The starting design is a 94-residue minibinder that lays several strands and loops across thioredoxin, over the region around its active-site cysteines.

Target sequence: MATDTAATTGTASPDEPLYVNGQTELDDVTSDNDVVLADFYADWCGPCQMLEPVVETLAEQTDAAVAKIDVDENQALASAYGVRGVPTLVLFADGEQVEEVVGLQDEDALKDLIESYTE

Starting binder: RKYTKKDWLGKGAKYYYLKDAKVYDKNGNYVTIAEDVYIEKDKDGNAMAEVWLKDEPDDPYKASQYAKKGNRLMFLIDDVTHYIDFKESELIPQ

In silico complex, binder last:
Amino acid sequence: MATDTAATTGTASPDEPLYVNGQTELDDVTSDNDVVLADFYADWCGPCQMLEPVVETLAEQTDAAVAKIDVDENQALASAYGVRGVPTLVLFADGEQVEEVVGLQDEDALKDLIESYTE
Amino acid sequence: RKYTKKDWLGKGAKYYYLKDAKVYDKNGNYVTIAEDVYIEKDKDGNAMAEVWLKDEPDDPYKASQYAKKGNRLMFLIDDVTHYIDFKESELIPQ
Repeated sequence: MATDTAATTGTASPDEPLYVNGQTELDDVTSDNDVVLADFYADWCGPCQMLEPVVETLAEQTDAAVAKIDVDENQALASAYGVRGVPTLVLFADGEQVEEVVGLQDEDALKDLIESYTE
Repeated sequence: RKYTKKDWLGKGAKYYYLKDAKVYDKNGNYVTIAEDVYIEKDKDGNAMAEVWLKDEPDDPYKASQYAKKGNRLMFLIDDVTHYIDFKESELIPQ
């Protein structure tokens, strides 16, 4: 039912966040999608809870794939991207990191940033 | 070292300073001193903080607090969760 948005089947990006574990899964996502917003989060992070609906909206309303990465379960991946705290958002374009955003960002600002790389 | 507000939590946030805070690993072992901690709190008590470690003076850590889980700032050193516990009385309003 929730995945019955047939009009978007076969398009470039998922319309809800993907939960990613490990470098291989992240590599798959960044290989399959031109733009990826990686959301590094943790259960102990209050501001991460406030970001959750924002990144869900971005997955739905933009052409970016959203990858959620739990830093407590993905320590090596957090290290690979220099993540020293959460929330940290990392934007990939064509498989390469192009932006890093820390803290709560307004949804429209994140949307504008994503769209600067999807056009 | 001079504090620069980061506006991580938006307008209405309150700012605090914590000096010489002890840092512990997830097992409760003392690790180091955070000489300066610059804290931004929202109206619900959740926080983000800039943590300047004695041993790493050139680049701060970004810590956060979940108010529902108490007065604890948490961040990652070498991918391992570390924390600073504090009392509200230790916070210096900015």

All structures and binding effects here are computed, and none has been measured.

Binder M48, S64, Y66, M74 and T81 gather around the target's W44–P47 stretch. Binder E56, D59 and Y61 converge on target R84, whose backbone pairs with that of binder L76. At one edge, binder W8 meets target G103 and L104; at another, binder D79 meets the helix carrying target Q75 and S79. Each candidate is compared with the baseline, the best design so far.

The first candidate is Y61→D. The tyrosine, on strand 5, lies against target R84 and hydrogen-bonds to it. Predicted binding is weaker, and the model cannot place the variant reliably. Aspartate could complement arginine's charge, but it probably cannot replace the ring's reach and broad surface.

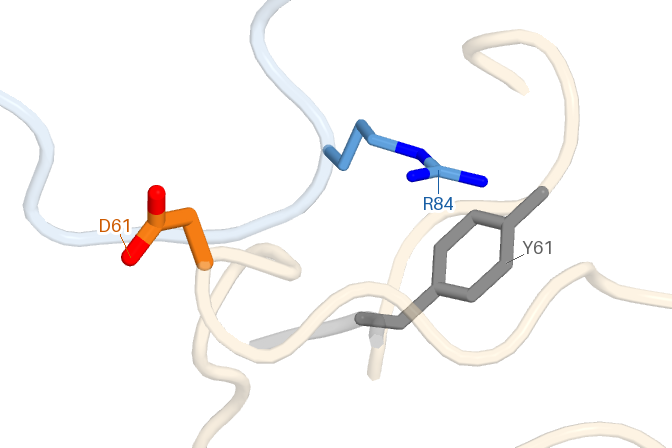
Y61→D beside target R84, with the old side chain gray, the new one orange and target residues blue. Dashes in these pictures mark polar contacts in a single prediction; the text goes by what most predictions agree on, which may be fewer bonds.

F75→H alters a strand 6 residue that only grazes target W44 and R84. The candidate is inferior by the score. With no dependable pose, contacts cannot explain this; the phenylalanine may support the binder's fold better than a more polar ring does.

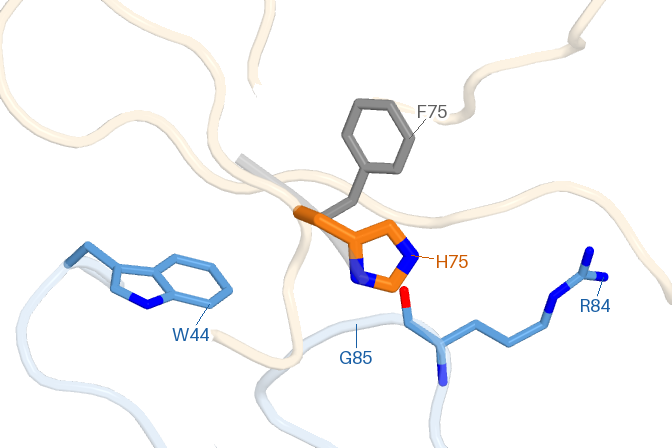
F75→H laid onto the baseline pose, with target W44, R84 and G85.

On strand 7, T81→W replaces a threonine that rests on target W44 and hydrogen-bonds to target D72. This is expected to be a weaker binder. Its placement is uncertain, but tryptophan removes the hydroxyl and may be too large for the space.

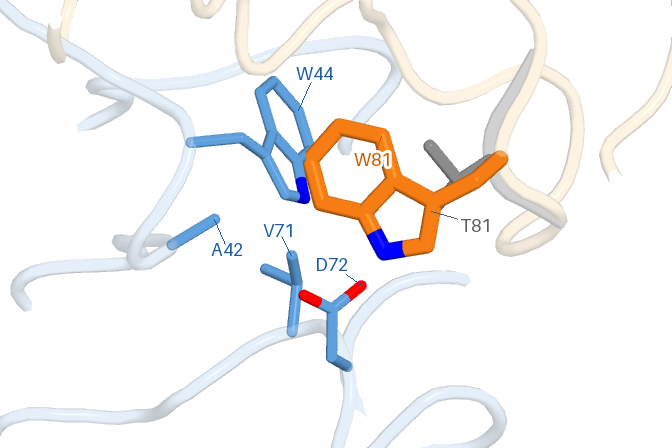
T81→W laid onto the baseline pose, with target A42, W44, V71 and D72.

S64→Q lengthens a strand 5 side chain that touches target C45 and hydrogen-bonds to the backbone of target V86. Predicted binding weakens, and no trustworthy pose emerges. A short serine plausibly fits close to the target's main chain, where glutamine would be crowded.

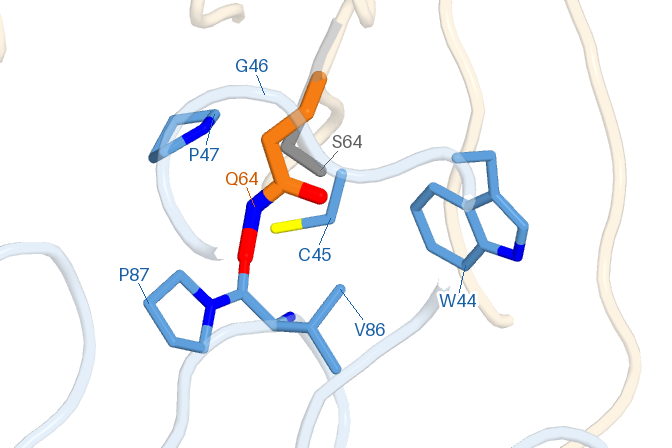
S64→Q among target W44, C45, G46, P47, V86 and P87.

K26→Y changes a loop lysine with no consistent target contact. By the score, the result is inferior. The complex is not confidently modelled, and the contacts offer no explanation. The starting design remains the baseline.

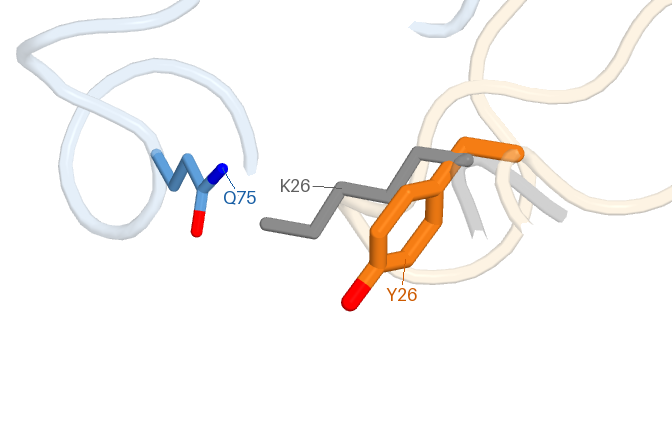
K26→Y, shown with target Q75.

D79→G removes a loop side chain that presses against target Q75 and S79 and hydrogen-bonds to the latter. Predicted binding is much stronger, and this becomes the baseline. The glycine only brushes target V71, Q75 and S79, but the interface shifts elsewhere. Binder A67 gains a backbone hydrogen bond with target W44, and binder N46 moves from target G46 to M50. Binder L9 leaves target P47, and binder Y61 loses its hydrogen bond to target R84. Glycine's small size or flexibility may let the binder settle more favorably, outweighing the lost contacts.

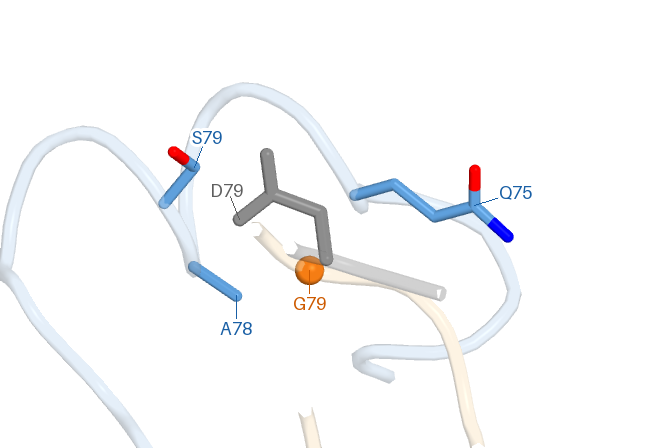
D79→G facing target Q75, A78 and S79.

M74→T + G79→H changes both the strand 6 methionine lying on target W44 and the glycine skimming the target helix. The pair is far inferior by the score. Threonine still touches target W44, and histidine leans on target Q75 and S79. Several contacts revert to their starting arrangement, and binder A67 and D59 lose their backbone bonds to the target. That reversal suggests a cost of refilling position 79, though the two changes are not separated.

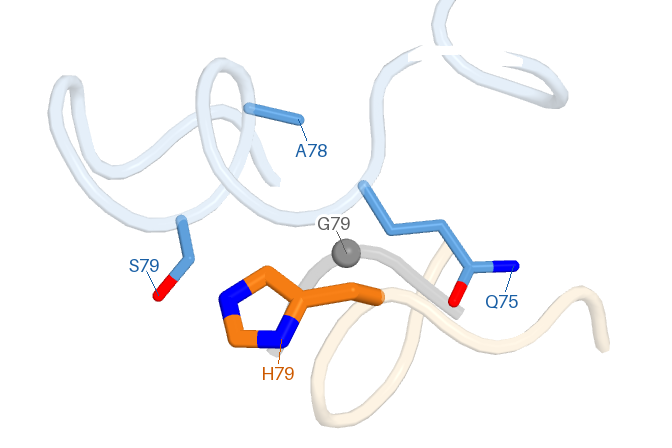
G79→H facing target Q75, A78 and S79.

L76→N puts a polar group on strand 6, where leucine contacts target V71, V83 and R84 and pairs with the R84 backbone. The candidate is expected to bind more weakly. Asparagine keeps the backbone bond and touches target R84 and G85, but gives up both valines. Lost hydrophobic packing is the likely cost.

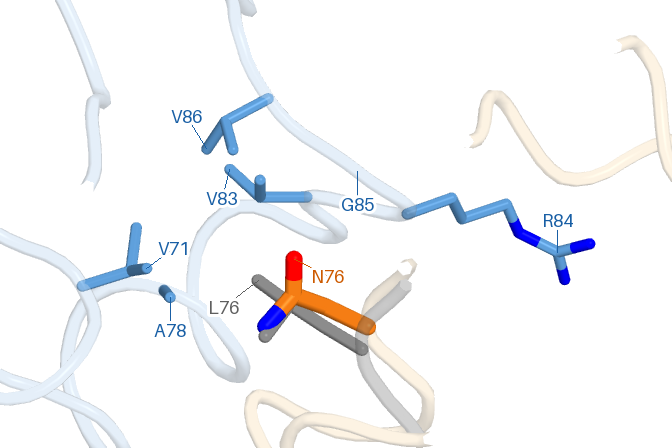
L76→N with target V71, A78 and V83 through V86.

In D59→Q + G79→T, the outgoing loop aspartate touches target R84 and bonds to it through the backbone, while the glycine hardly meets the target. Predicted binding is weaker. Glutamine stays against target R84 without that bond, and threonine contacts target Q75, A78 and S79. Binder E56 loses its salt bridge to target R84, although binder L76 and T81 add contacts with target W44. A looser hold on the arginine or added bulk at position 79 could be responsible.

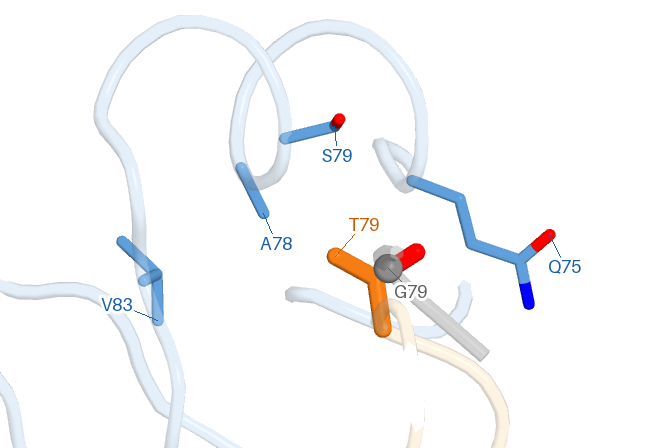
G79→T with target Q75, A78, S79 and V83.

D59→S changes the same aspartate beside target R84, this time alone. The candidate is about level by the score, so the baseline stays. Serine retains the backbone bond and makes a further hydrogen bond to the arginine, suggesting that position 59 does not require a negative charge.

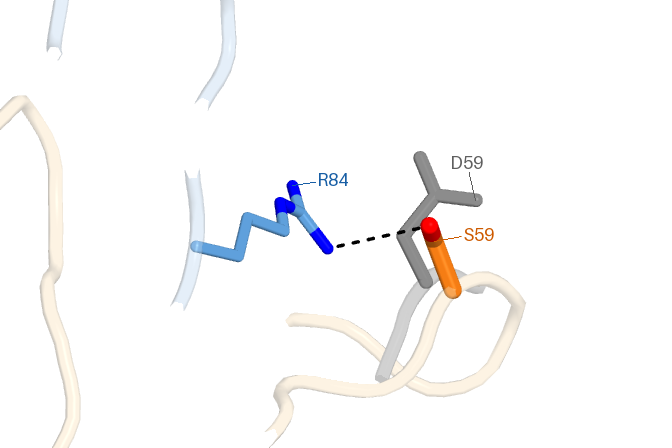
D59→S beside target R84.

Y66→F + F75→W swaps two aromatic residues: a loop tyrosine resting on target W44, and the phenylalanine lightly touching target W44 and R84. A weaker binder is expected. Binder F66 keeps the ring's contact, while binder W75 only skims target W44, R84 and G85. Binder Y61 regains its bond to target R84, and binder L9 leaves target L104. These small shifts do not identify which change is costly.

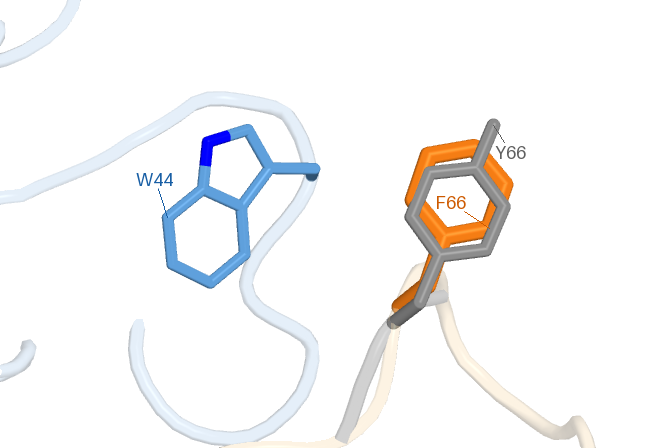
Y66→F beside target W44.

S64→Q returns, now on the baseline carrying G79, where the serine touches target P47 and bonds to the backbone of target V86. Predicted binding is far weaker. Glutamine touches target V86 without the hydrogen bond. Binder K62 gains a bond to the target V102 backbone, but binder L9, N46 and M48 lose contacts with target L104, M50 and G103, respectively. Both tests of this change fit a tight site suited to a small hydroxyl side chain.

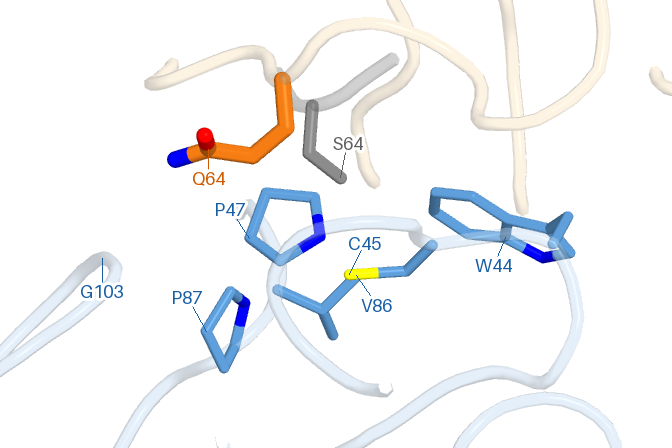
S64→Q among target W44, C45, P47, V86, P87 and G103.

Y66→N trades the ring lying on target W44 for a small amide. This candidate is far superior by the score and becomes the baseline, carrying G79 and N66. Asparagine makes only glancing contact with target W44 and G46, and no other contacts clearly change. The contacts thus leave the gain unexplained, though a large ring may crowd this part of the target.

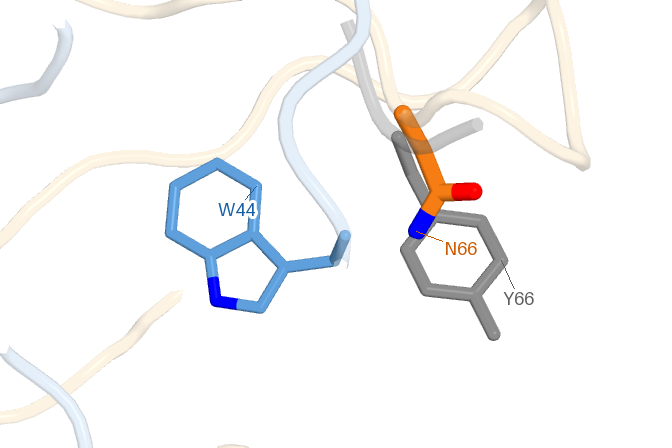
Y66→N beside target W44.

G79→N adds a side chain where glycine just reaches target V71, Q75, A78 and S79. The variant is expected to be a much weaker binder. Asparagine sits against target A78 and S79, bonding to both the backbone and side chain of the serine. However, the backbone bonds from binder W8 to target L104 and from binder Q65 to target G46 disappear. The local bonds seem to come at the expense of how the whole binder sits.

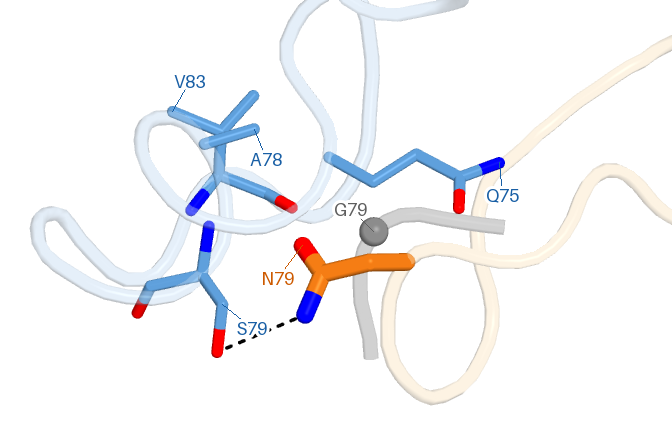
G79→N with target Q75, A78, S79 and V83.

M48→R + L76→K introduces two positive charges. The strand 4 methionine lies on target P47 and G103, and the leucine covers target V71 and V83 through G85. Predicted binding is much weaker, with no reliable pose. Burying charge against these largely nonpolar patches is probably unfavorable, but this pair cannot apportion the loss.

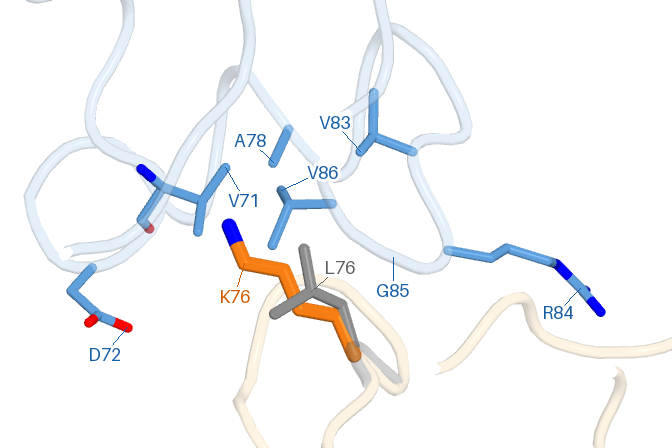
L76→K laid onto the baseline pose, with target V71, D72, A78 and V83 through V86.

M48→R alone replaces the methionine on target P47 and G103. By the score it is far inferior. Arginine scarcely reaches target P47, binder W8 loses its backbone bond with target L104, and binder L9 and N46 come away from target L104 and M50. This change is enough for a large loss, probably because a long, charged side chain fits the nonpolar surface poorly.

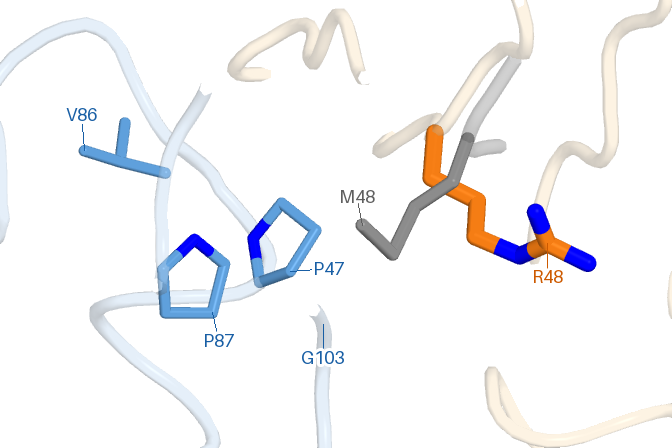
M48→R with target P47, V86, P87 and G103.

L76→F enlarges the hydrophobic residue that contacts target V71, V83, R84 and G85. A much weaker binder is predicted. The ring reaches target W44 and V86 but leaves V83, while the backbone bond to target R84 survives. Binder W8 and Q65 lose their backbone bonds, as they do with G79→N. Extra bulk appears to shift the binder, so shape likely matters here as well as hydrophobicity.

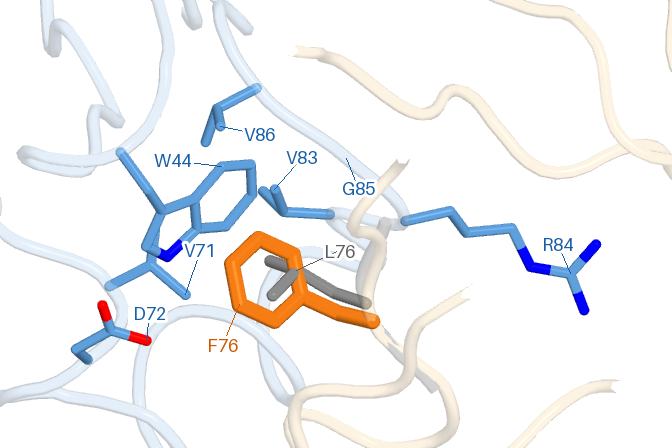
L76→F with target W44, V71, D72 and V83 through V86.

D59→E + K62→Y changes a loop residue and a strand 5 residue. In this baseline, the aspartate holds target R84 through packing, a backbone bond and a salt bridge. The lysine touches target G85, V86 and V102 and hydrogen-bonds to target T88 and the P87 backbone. Predicted binding is stronger, and both changes are kept. Glutamate preserves the aspartate's interactions, while tyrosine rests on target V102 alone. Binder W8 trades its bond with target L104 for one to the V102 backbone, and binder M48 reaches target L104; binder L9 and L76 lose target L104 and G85, respectively. Aromatic packing or glutamate's longer reach may help, but neither is isolated.

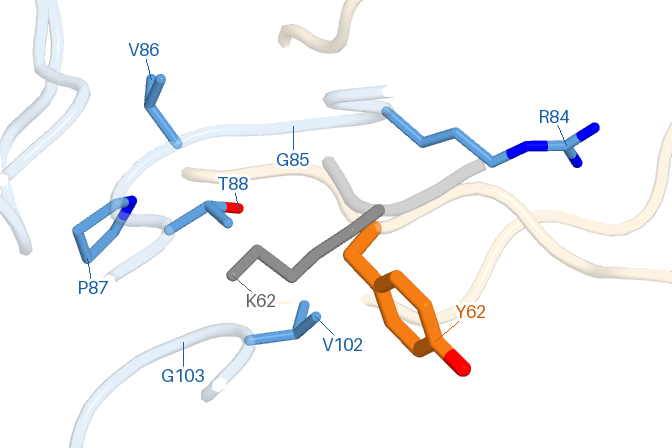
K62→Y with target R84 through T88, V102 and G103.

The best design overall carries D59→E + K62→Y + Y66→N + D79→G. Its interface is confidently modelled, and its predicted binding is much stronger than that of the start.

Final binder: RKYTKKDWLGKGAKYYYLKDAKVYDKNGNYVTIAEDVYIEKDKDGNAMAEVWLKDEPDEPYYASQNAKKGNRLMFLIDGVTHYIDFKESELIPQ

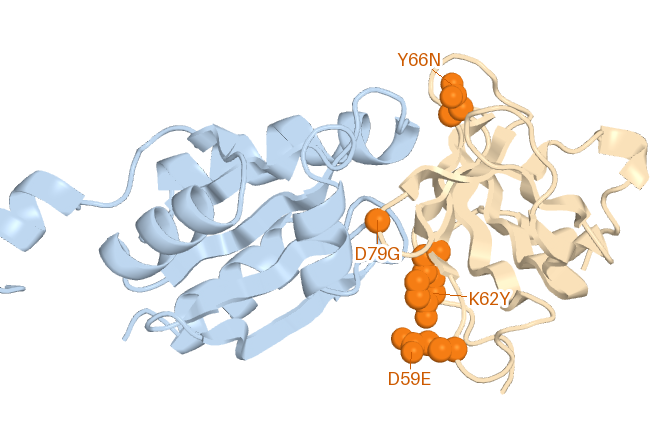
The final complex, with the target pale blue, the binder pale orange and side chains that differ from the start as orange spheres.

The predictions favor a binder that lies close to thioredoxin's main chain, with backbone bonds from binder Q65, A67 and L76 to target G46, W44 and R84. They favor fitted hydrophobic side chains: methionine at binder 48 over target P47 and G103, and leucine at 76 against target V71 and V83. Small hydroxyl residues suit binder 64 and 81, bonding to target V86 and D72. Target R84 is held by binder Y61, E56 and a polar or acidic residue at 59. Binder W8 and Y62 cover the target's V102–L104 edge, though Y62 is supported only together with E59.

Glycine is preferred at binder 79, and asparagine over an aromatic ring at 66, even though both make little contact. The predictions disfavor charge at 48, polarity or extra bulk at 76, larger side chains at 64, 79 and 81, and new local contacts that cost backbone pairing across the interface.